Reading a minibinder one swap at a time

The target is a retrotransposon Copia-like N-terminal domain-containing protein from Populus.

Target sequence: MATENPSAPLPFTTLIHLITVKLSSANYLIWHSQILPFIASQDVLVGHIDGSIVPHPKFDSLNSQTPSDKYLSWKEANQHLFCLLRSSLTGEALAEIVGLFTAHDVWLALETTFNHRSKAREIHLKDE

Starting binder: SERLAELMEIARKAFDDYIENGGIDEKEAEDALRELEKMQKEEPSAVVRTYINTLRTLLKRVQ

Co-folded model of the target and the binder:
């Protein structure tokens, strides 16, 4: 048993193993309650899920010959979140995210598709 | 549908152009966005919603 370093973020390979409920049509709230705290525990990742961090162009200017630091930071976080989210999905859920561009889009699509009953109920209550 | 697949390709091209060049064909993206917004109003879907959000984000960043 390895002793955890409480000041370091968990590696993504460890996070994948902690995801025991894979998203299907029956379990969005359970899946959401399990995965969101892991993402939120890493401040750099929260903005990629809630959309406050948007994609950055590869180069800062036409004169640049190397990708910008902002692009590299965005791409790295986005790719890690893609990997985490995909590993937490059943094939049913994977079908819903084919062709999406960002982890934010994946998060939005999964919420929209699988949190359907909760959204319909919430709209009904607001119309009171 | 076949038209949705075409609009998705337009959105993919816009995203790739934005990443690689920092700019997009704005007229093409705006036309696609308008059509996707019409589709979403007529028959809501999660896929259409995310493509609308992506195109809006790209247009805001380049304009």
């Amino acid at each position: 048993m390895a002793t955890e370093n409480p000041s370091a973020p968990l590696p993504f390979t460890t996070l994948i193993h902690l995801i025991t409920v894979k998203l299907s049509s029956a379990n969005y709230l359970i899946w959401h309650s399990q995965i969101l705290p892991f993402i939120a525990s890493q401040d750099v990742l929260v903005g990629h899920i809630d959309g406050s961090i948007v994609p950055h162009p590869k180069f800062d200017s036409l004169n640049s010959q190397t990708p910008s630091d902002k692009y590299l930071s965005w791409k790295e976080a986005n790719q890690h979140l893609f990997c985490l989210l995909r590993s937490s999905l059943t094939g049913e859920a994977l079908a819903e995210i084919v062709g999406l561009f960002t982890a934010h889009d994946v998060w939005l699509a999964l919420e929209t598709t699988f949190n359907h009953r909760s959204k319909a109920r919430e709209i009904h209550l607001k119309d009171e | 549908s076949e038209r949705l697949a075409e609009l998705m390709e337009i959105a993919r091209k816009a995203f790739d152009d934005y990443i690689e060049n920092g700019g997009i064909d704005e007229k093409e993206a705006e036309d696609a966005l308008r059509e996707l917004e019409k589709m979403q109003k007529e028959e809501p879907s999660a896929v259409v919603r995310t493509y609308i959000n992506t195109l809006r984000t790209l247009l805001k960043r380049v304009q």

Every structure and binding effect described here is a computed prediction, not a measurement.

If you try R49→L in the starting binder, what would you anticipate for binding? A predicted improvement. Arginine, in the binder's third helix, lies against target L108 and hydrogen-bonds to target T112. Leucine gives up the bond but keeps L108, and binder I19 gains contact with target K58. A nonpolar side chain probably makes a better neighbor for L108. This variant becomes the template, the best design so far, on which the next step builds.

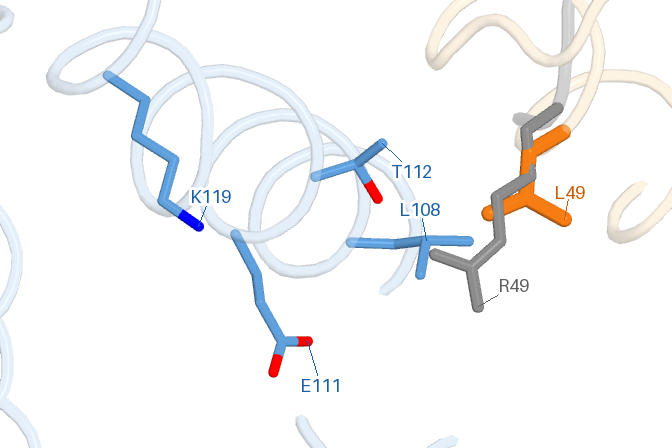
R49→L near target L108 and T112, with the old side chain gray, the new one orange and target residues blue. Here and below, any dashes link polar atoms that lie close in one sampled model; the discussion ignores those that don't recur across predictions.

How would F15→M change the interaction with the target? It is predicted to weaken it greatly. Phenylalanine, in the binder's first helix, rests against target P55, F101 and T102, whereas the methionine variant has no reliable placement. Methionine is also hydrophobic, so the flat ring may be what matters.

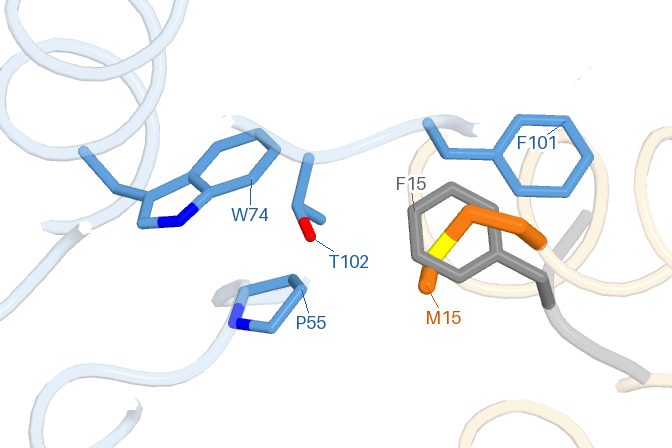
F15→M beside target P55, W74, F101 and T102.

How does F15→K alter the way the binder recognizes the target? Predicted recognition worsens sharply, and no dependable complex emerges. Lysine removes the ring and brings a charge toward target P55 and F101, probably a poor match. The template keeps F15.

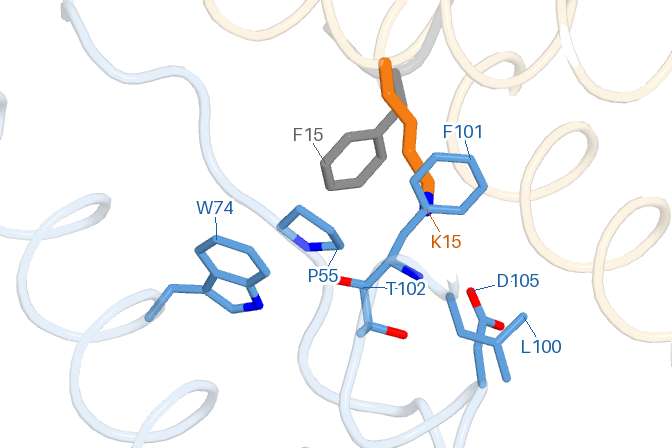
F15→K, laid onto the earlier pose, near target P55, F101 and T102.

Is the R12→W + F15→H + R61→K variant a weaker or stronger partner for the target? Far weaker, by prediction. In the template, binder R12 and F15 both touch target F101, and binder R61 touches target V54. The variant cannot be placed with confidence, and this step cannot tell us which swap is responsible. None is kept.

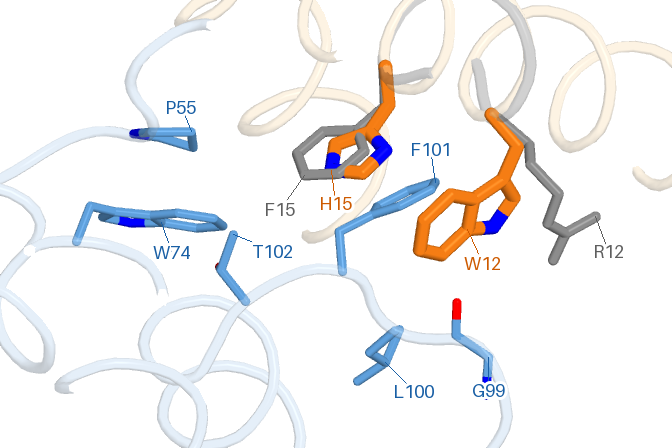
R12→W + F15→H, laid onto the earlier pose, around target P55 and F101.

For binding, is Y18→R an improvement or a regression over the template? A large predicted regression. This first-helix tyrosine hydrogen-bonds to the backbone of target P55 and lies along P55, H56 and P57. With arginine, the binding mode becomes uncertain. Aromatic rings sit well against proline, which a flexible, charged chain may struggle to imitate.

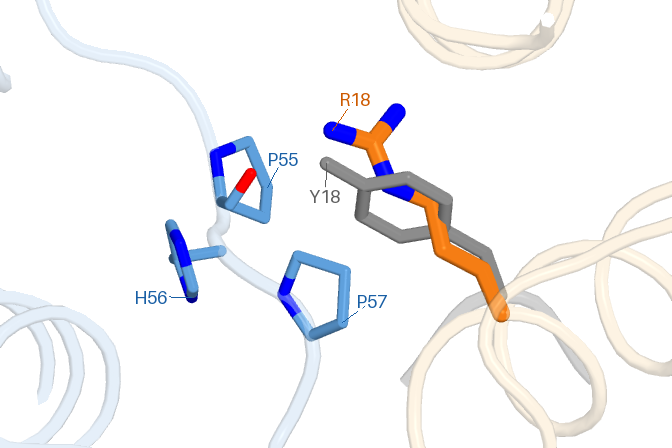
Y18→R, laid onto the earlier pose, beside target P55, H56 and P57.

Is R12→S likely to harm binding? Yes, it is predicted to be very harmful. The binder's arginine leans on target F101, and the serine variant finds no convincing position. Serine may be too short to cover that ring.

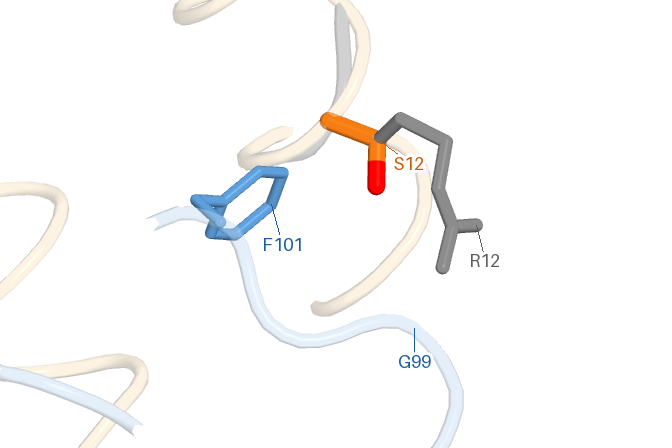
R12→S, laid onto the earlier pose, near target G99 and F101.

If you try R12→F instead, what would you expect? A steep decline in predicted binding, again without a trustworthy complex. Phenylalanine could in principle stack on target F101, so bulk alone seems insufficient. Arginine's reach or positive charge, which can interact with an aromatic face, may be needed. R12 stays.

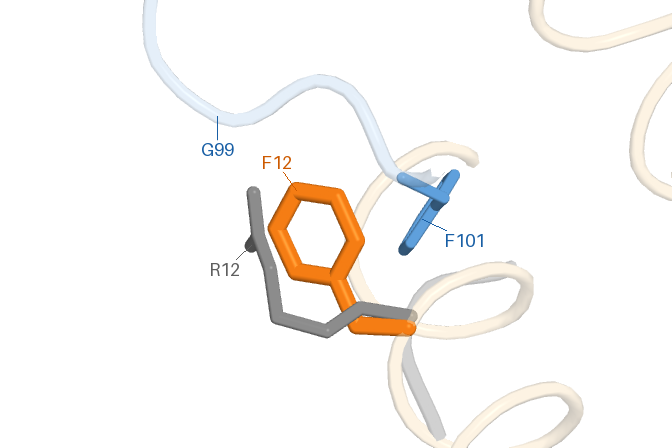
R12→F, laid onto the earlier pose, near target G99 and F101.

How would N53→E change the interaction? It would weaken it, according to the prediction. This third-helix asparagine hydrogen-bonds to target H104 and D105 and touches L108. Glutamate makes no lasting contact, and the binder docks differently. Its negative charge may be repelled by D105, so the template retains N53.

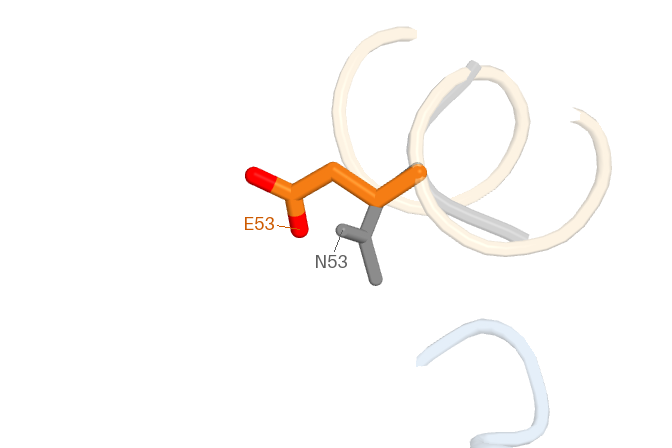
N53→E, with the old binder laid onto the new pose and no target residue close enough to draw.

How does M8→H alter recognition? Predicted recognition improves. Methionine, in the first helix, has no consistent contact, while histidine settles against target G99 and F101. Binder A11 also gains F101, although binder Y51 loses it and binder T50 loses target L108. The new ring plausibly extends the cover over F101, and H8 joins the template.

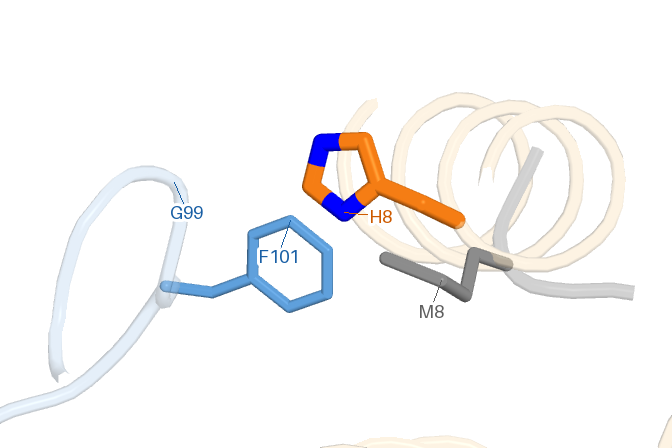
M8→H beside target G99 and F101.

Is the H8→V variant a weaker or stronger partner? Weaker, the prediction suggests. Valine loses histidine's contacts with target G99 and F101, though binder Y51 regains F101. Since neither valine nor methionine engages here, ring shape seems more useful than hydrophobicity alone. H8 remains.

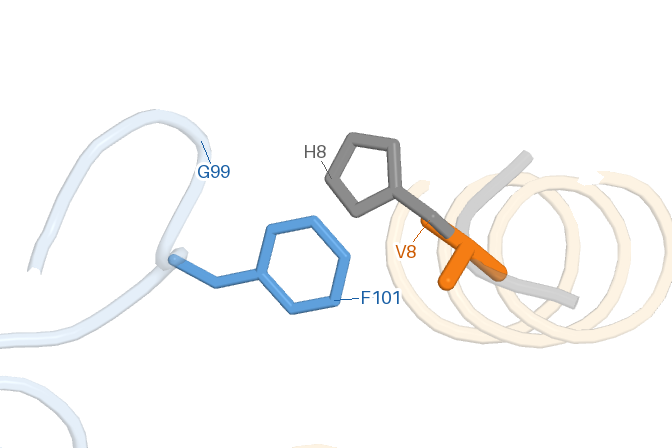
H8→V beside target G99 and F101.

Is R12→T an improvement or a regression? A severe regression in predicted binding. Arginine's contact with target F101 gives way to a complex that cannot be modelled reliably. Like the earlier replacements, threonine lacks both the long chain and the charge.

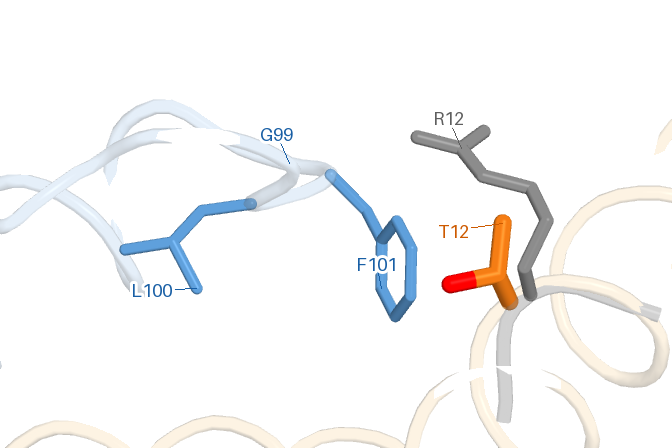
R12→T, laid onto the earlier pose, near target G99, L100 and F101.

Is A46→N likely to harm binding? Yes, the predicted harm is large. Alanine, in the third helix, fits against target A109 and T112. Asparagine keeps T112 and adds hydrogen bonds to T112 and T113, but loses A109. Binder L49 also loses target L108, and binder T50 loses target D105. The larger side chain may wedge the helices apart, costing more than the new bonds return. A46 stays.

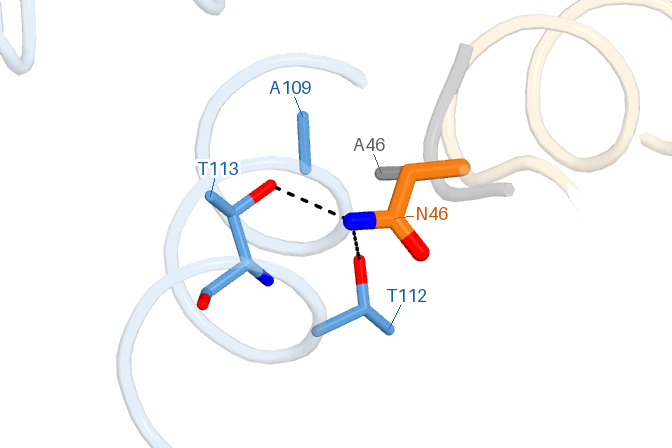
A46→N beside target A109, T112 and T113.

If you try R12→S now that the template carries H8, what would you anticipate? Another large predicted decline, with no credible placement. The binder's extra contact with target F101 through H8 apparently cannot replace the arginine's.

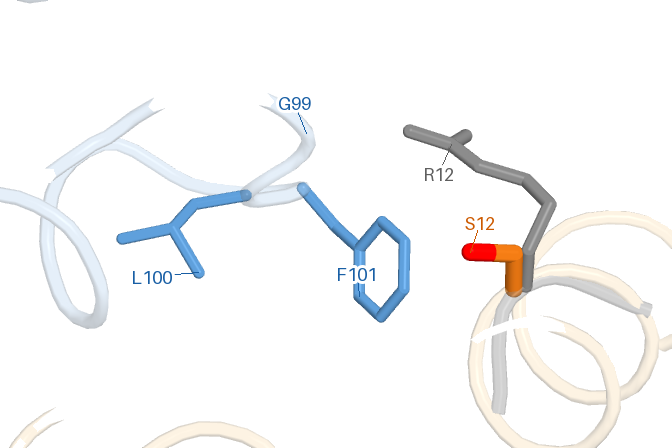
R12→S, laid onto the earlier pose, near target G99, L100 and F101.

How would Y18→M change the interaction? It is expected to weaken it greatly. Methionine still touches target P57 but loses H56 and P55, including the backbone hydrogen bond, and binder R61 loses target V54. Taken with the arginine result, this suggests that tyrosine's combination of ring and hydroxyl suits this loop. Y18 is retained.

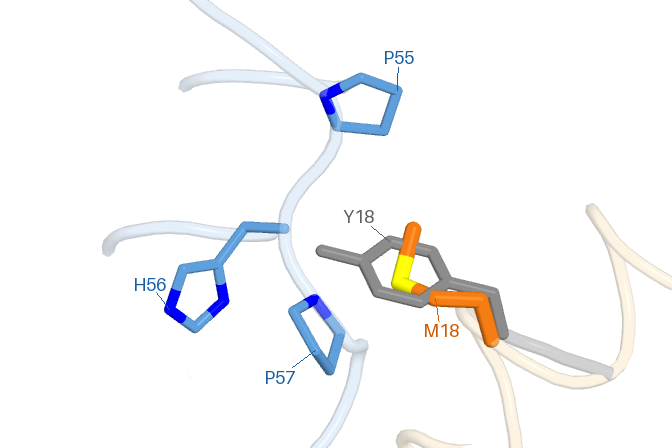
Y18→M beside target P55, H56 and P57.

How does E20→L alter recognition? It worsens in the prediction. This first-helix glutamate forms a salt bridge with target K58, while leucine only grazes target F59. Losing the charge pair is the likely cost, and the template keeps E20.

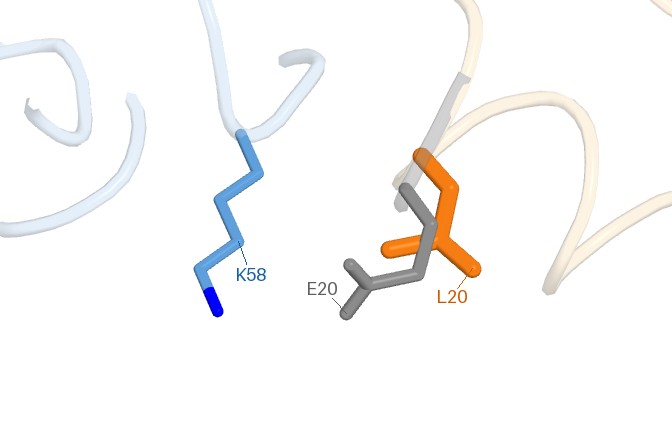
E20→L beside target K58.

Is the V47→R variant a weaker or stronger partner? Stronger, as modelled. Valine, in the third helix, makes no persistent contact. Arginine reaches the backbone of target E96 and V98 and forms hydrogen bonds there. Backbone carbonyls are natural partners for its long, hydrogen-donating side chain, which probably explains the gain. R47 enters the template.

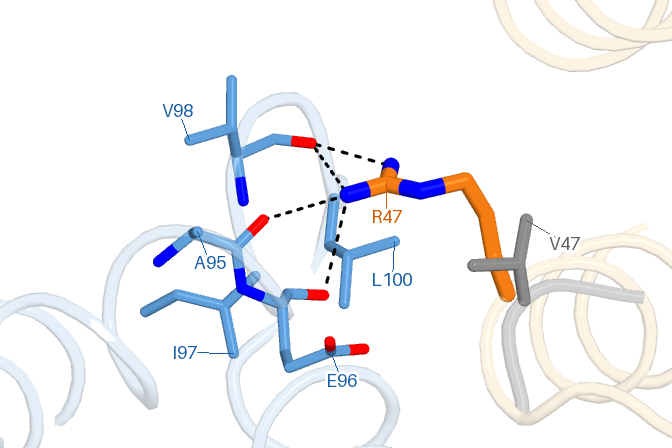
V47→R near target E96, I97 and V98.

Is F15→H + T50→V + T54→H an improvement or a regression? A predicted improvement. Binder H15 keeps target F101 but gives up phenylalanine's contacts with P55, W74 and T102. Binder V50 keeps target L100, D105 and A109 and adds L108, as might suit a nonpolar side chain. Binder H54 preserves the contact with target F101 and the hydrogen bond to D105, and now also presses against D105.

Elsewhere, binder I19 gains target W74 and binder Y51 regains F101, while binder A46 loses target A109 and binder N53 loses its bond to D105. No single swap can take the credit, and all three carry forward. H15, which also appeared in the earlier weak combination, is evidently tolerated in this company, perhaps because it retains a ring.

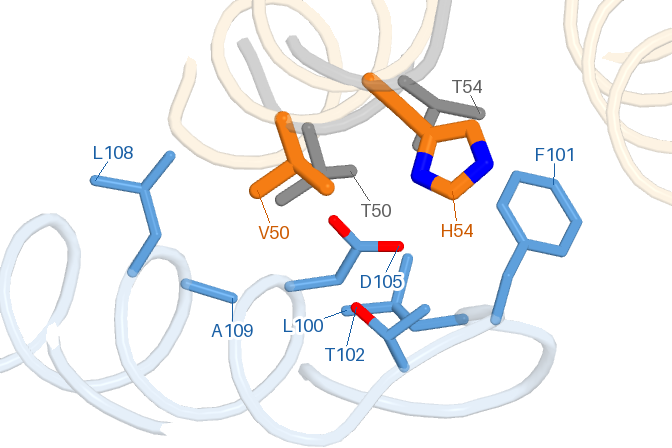
T50→V + T54→H among target L100, F101, D105, L108 and A109.

Is H15→E + P44→W + V50→L likely to harm binding? Yes, severely in the prediction, which yields no secure placement. Binder H15 touches target F101, V50 nestles among target L100, D105, L108 and A109, and P44 sits in a binder loop without lasting contact. Losing the ring at 15 or crowding at 50 could contribute, but the effects cannot be separated. The template stands.

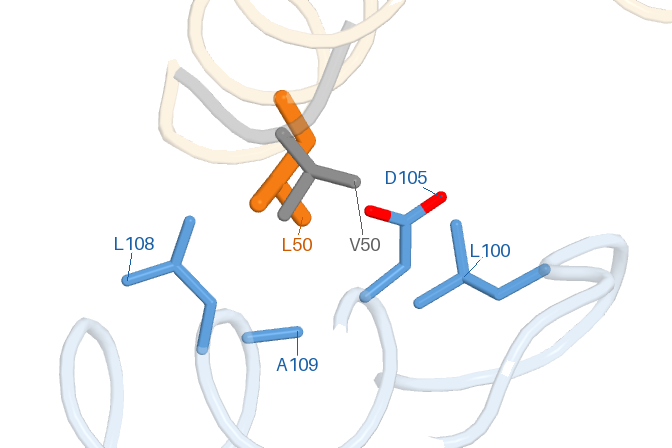
V50→L among target L100, D105, L108 and A109.

The best design overall carries M8→H + F15→H + V47→R + R49→L + T50→V + T54→H. Its predicted binding is far better than that of the starting binder, and its interface is modelled with confidence.

Final binder: SERLAELHEIARKAHDDYIENGGIDEKEAEDALRELEKMQKEEPSARVLVYINHLRTLLKRVQ

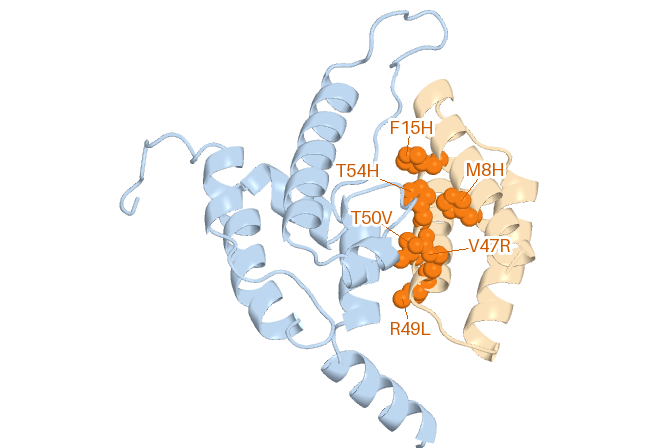
The whole final complex, with the target pale blue, the binder pale orange and the side chains that differ from the start as orange spheres.

What does this target want from a binder? The predictions favor surrounding target F101, with histidine at binder position 8, arginine at 12 and a ring at 15, supported by A11, Y51 and H54. Along the target loop from P55 to K58, they favor binder Y18 and an acidic residue at 20, with I19 pairing backbone to backbone with K58.

On the binder's third helix, the predictions favor a small residue at 46 and leucine at 49, facing target T112 and L108. They favor arginine at 47 to reach the target backbone, and neutral asparagine at 53 beside target H104. V50 and H54 are supported only as part of a combination with H15.

They argue against replacing binder R12 or Y18, dropping the ring at 8 or 15, breaking the salt bridge with target K58, or placing an acid at binder position 53. They also disfavor enlarging binder A46 to asparagine, even though it adds hydrogen bonds.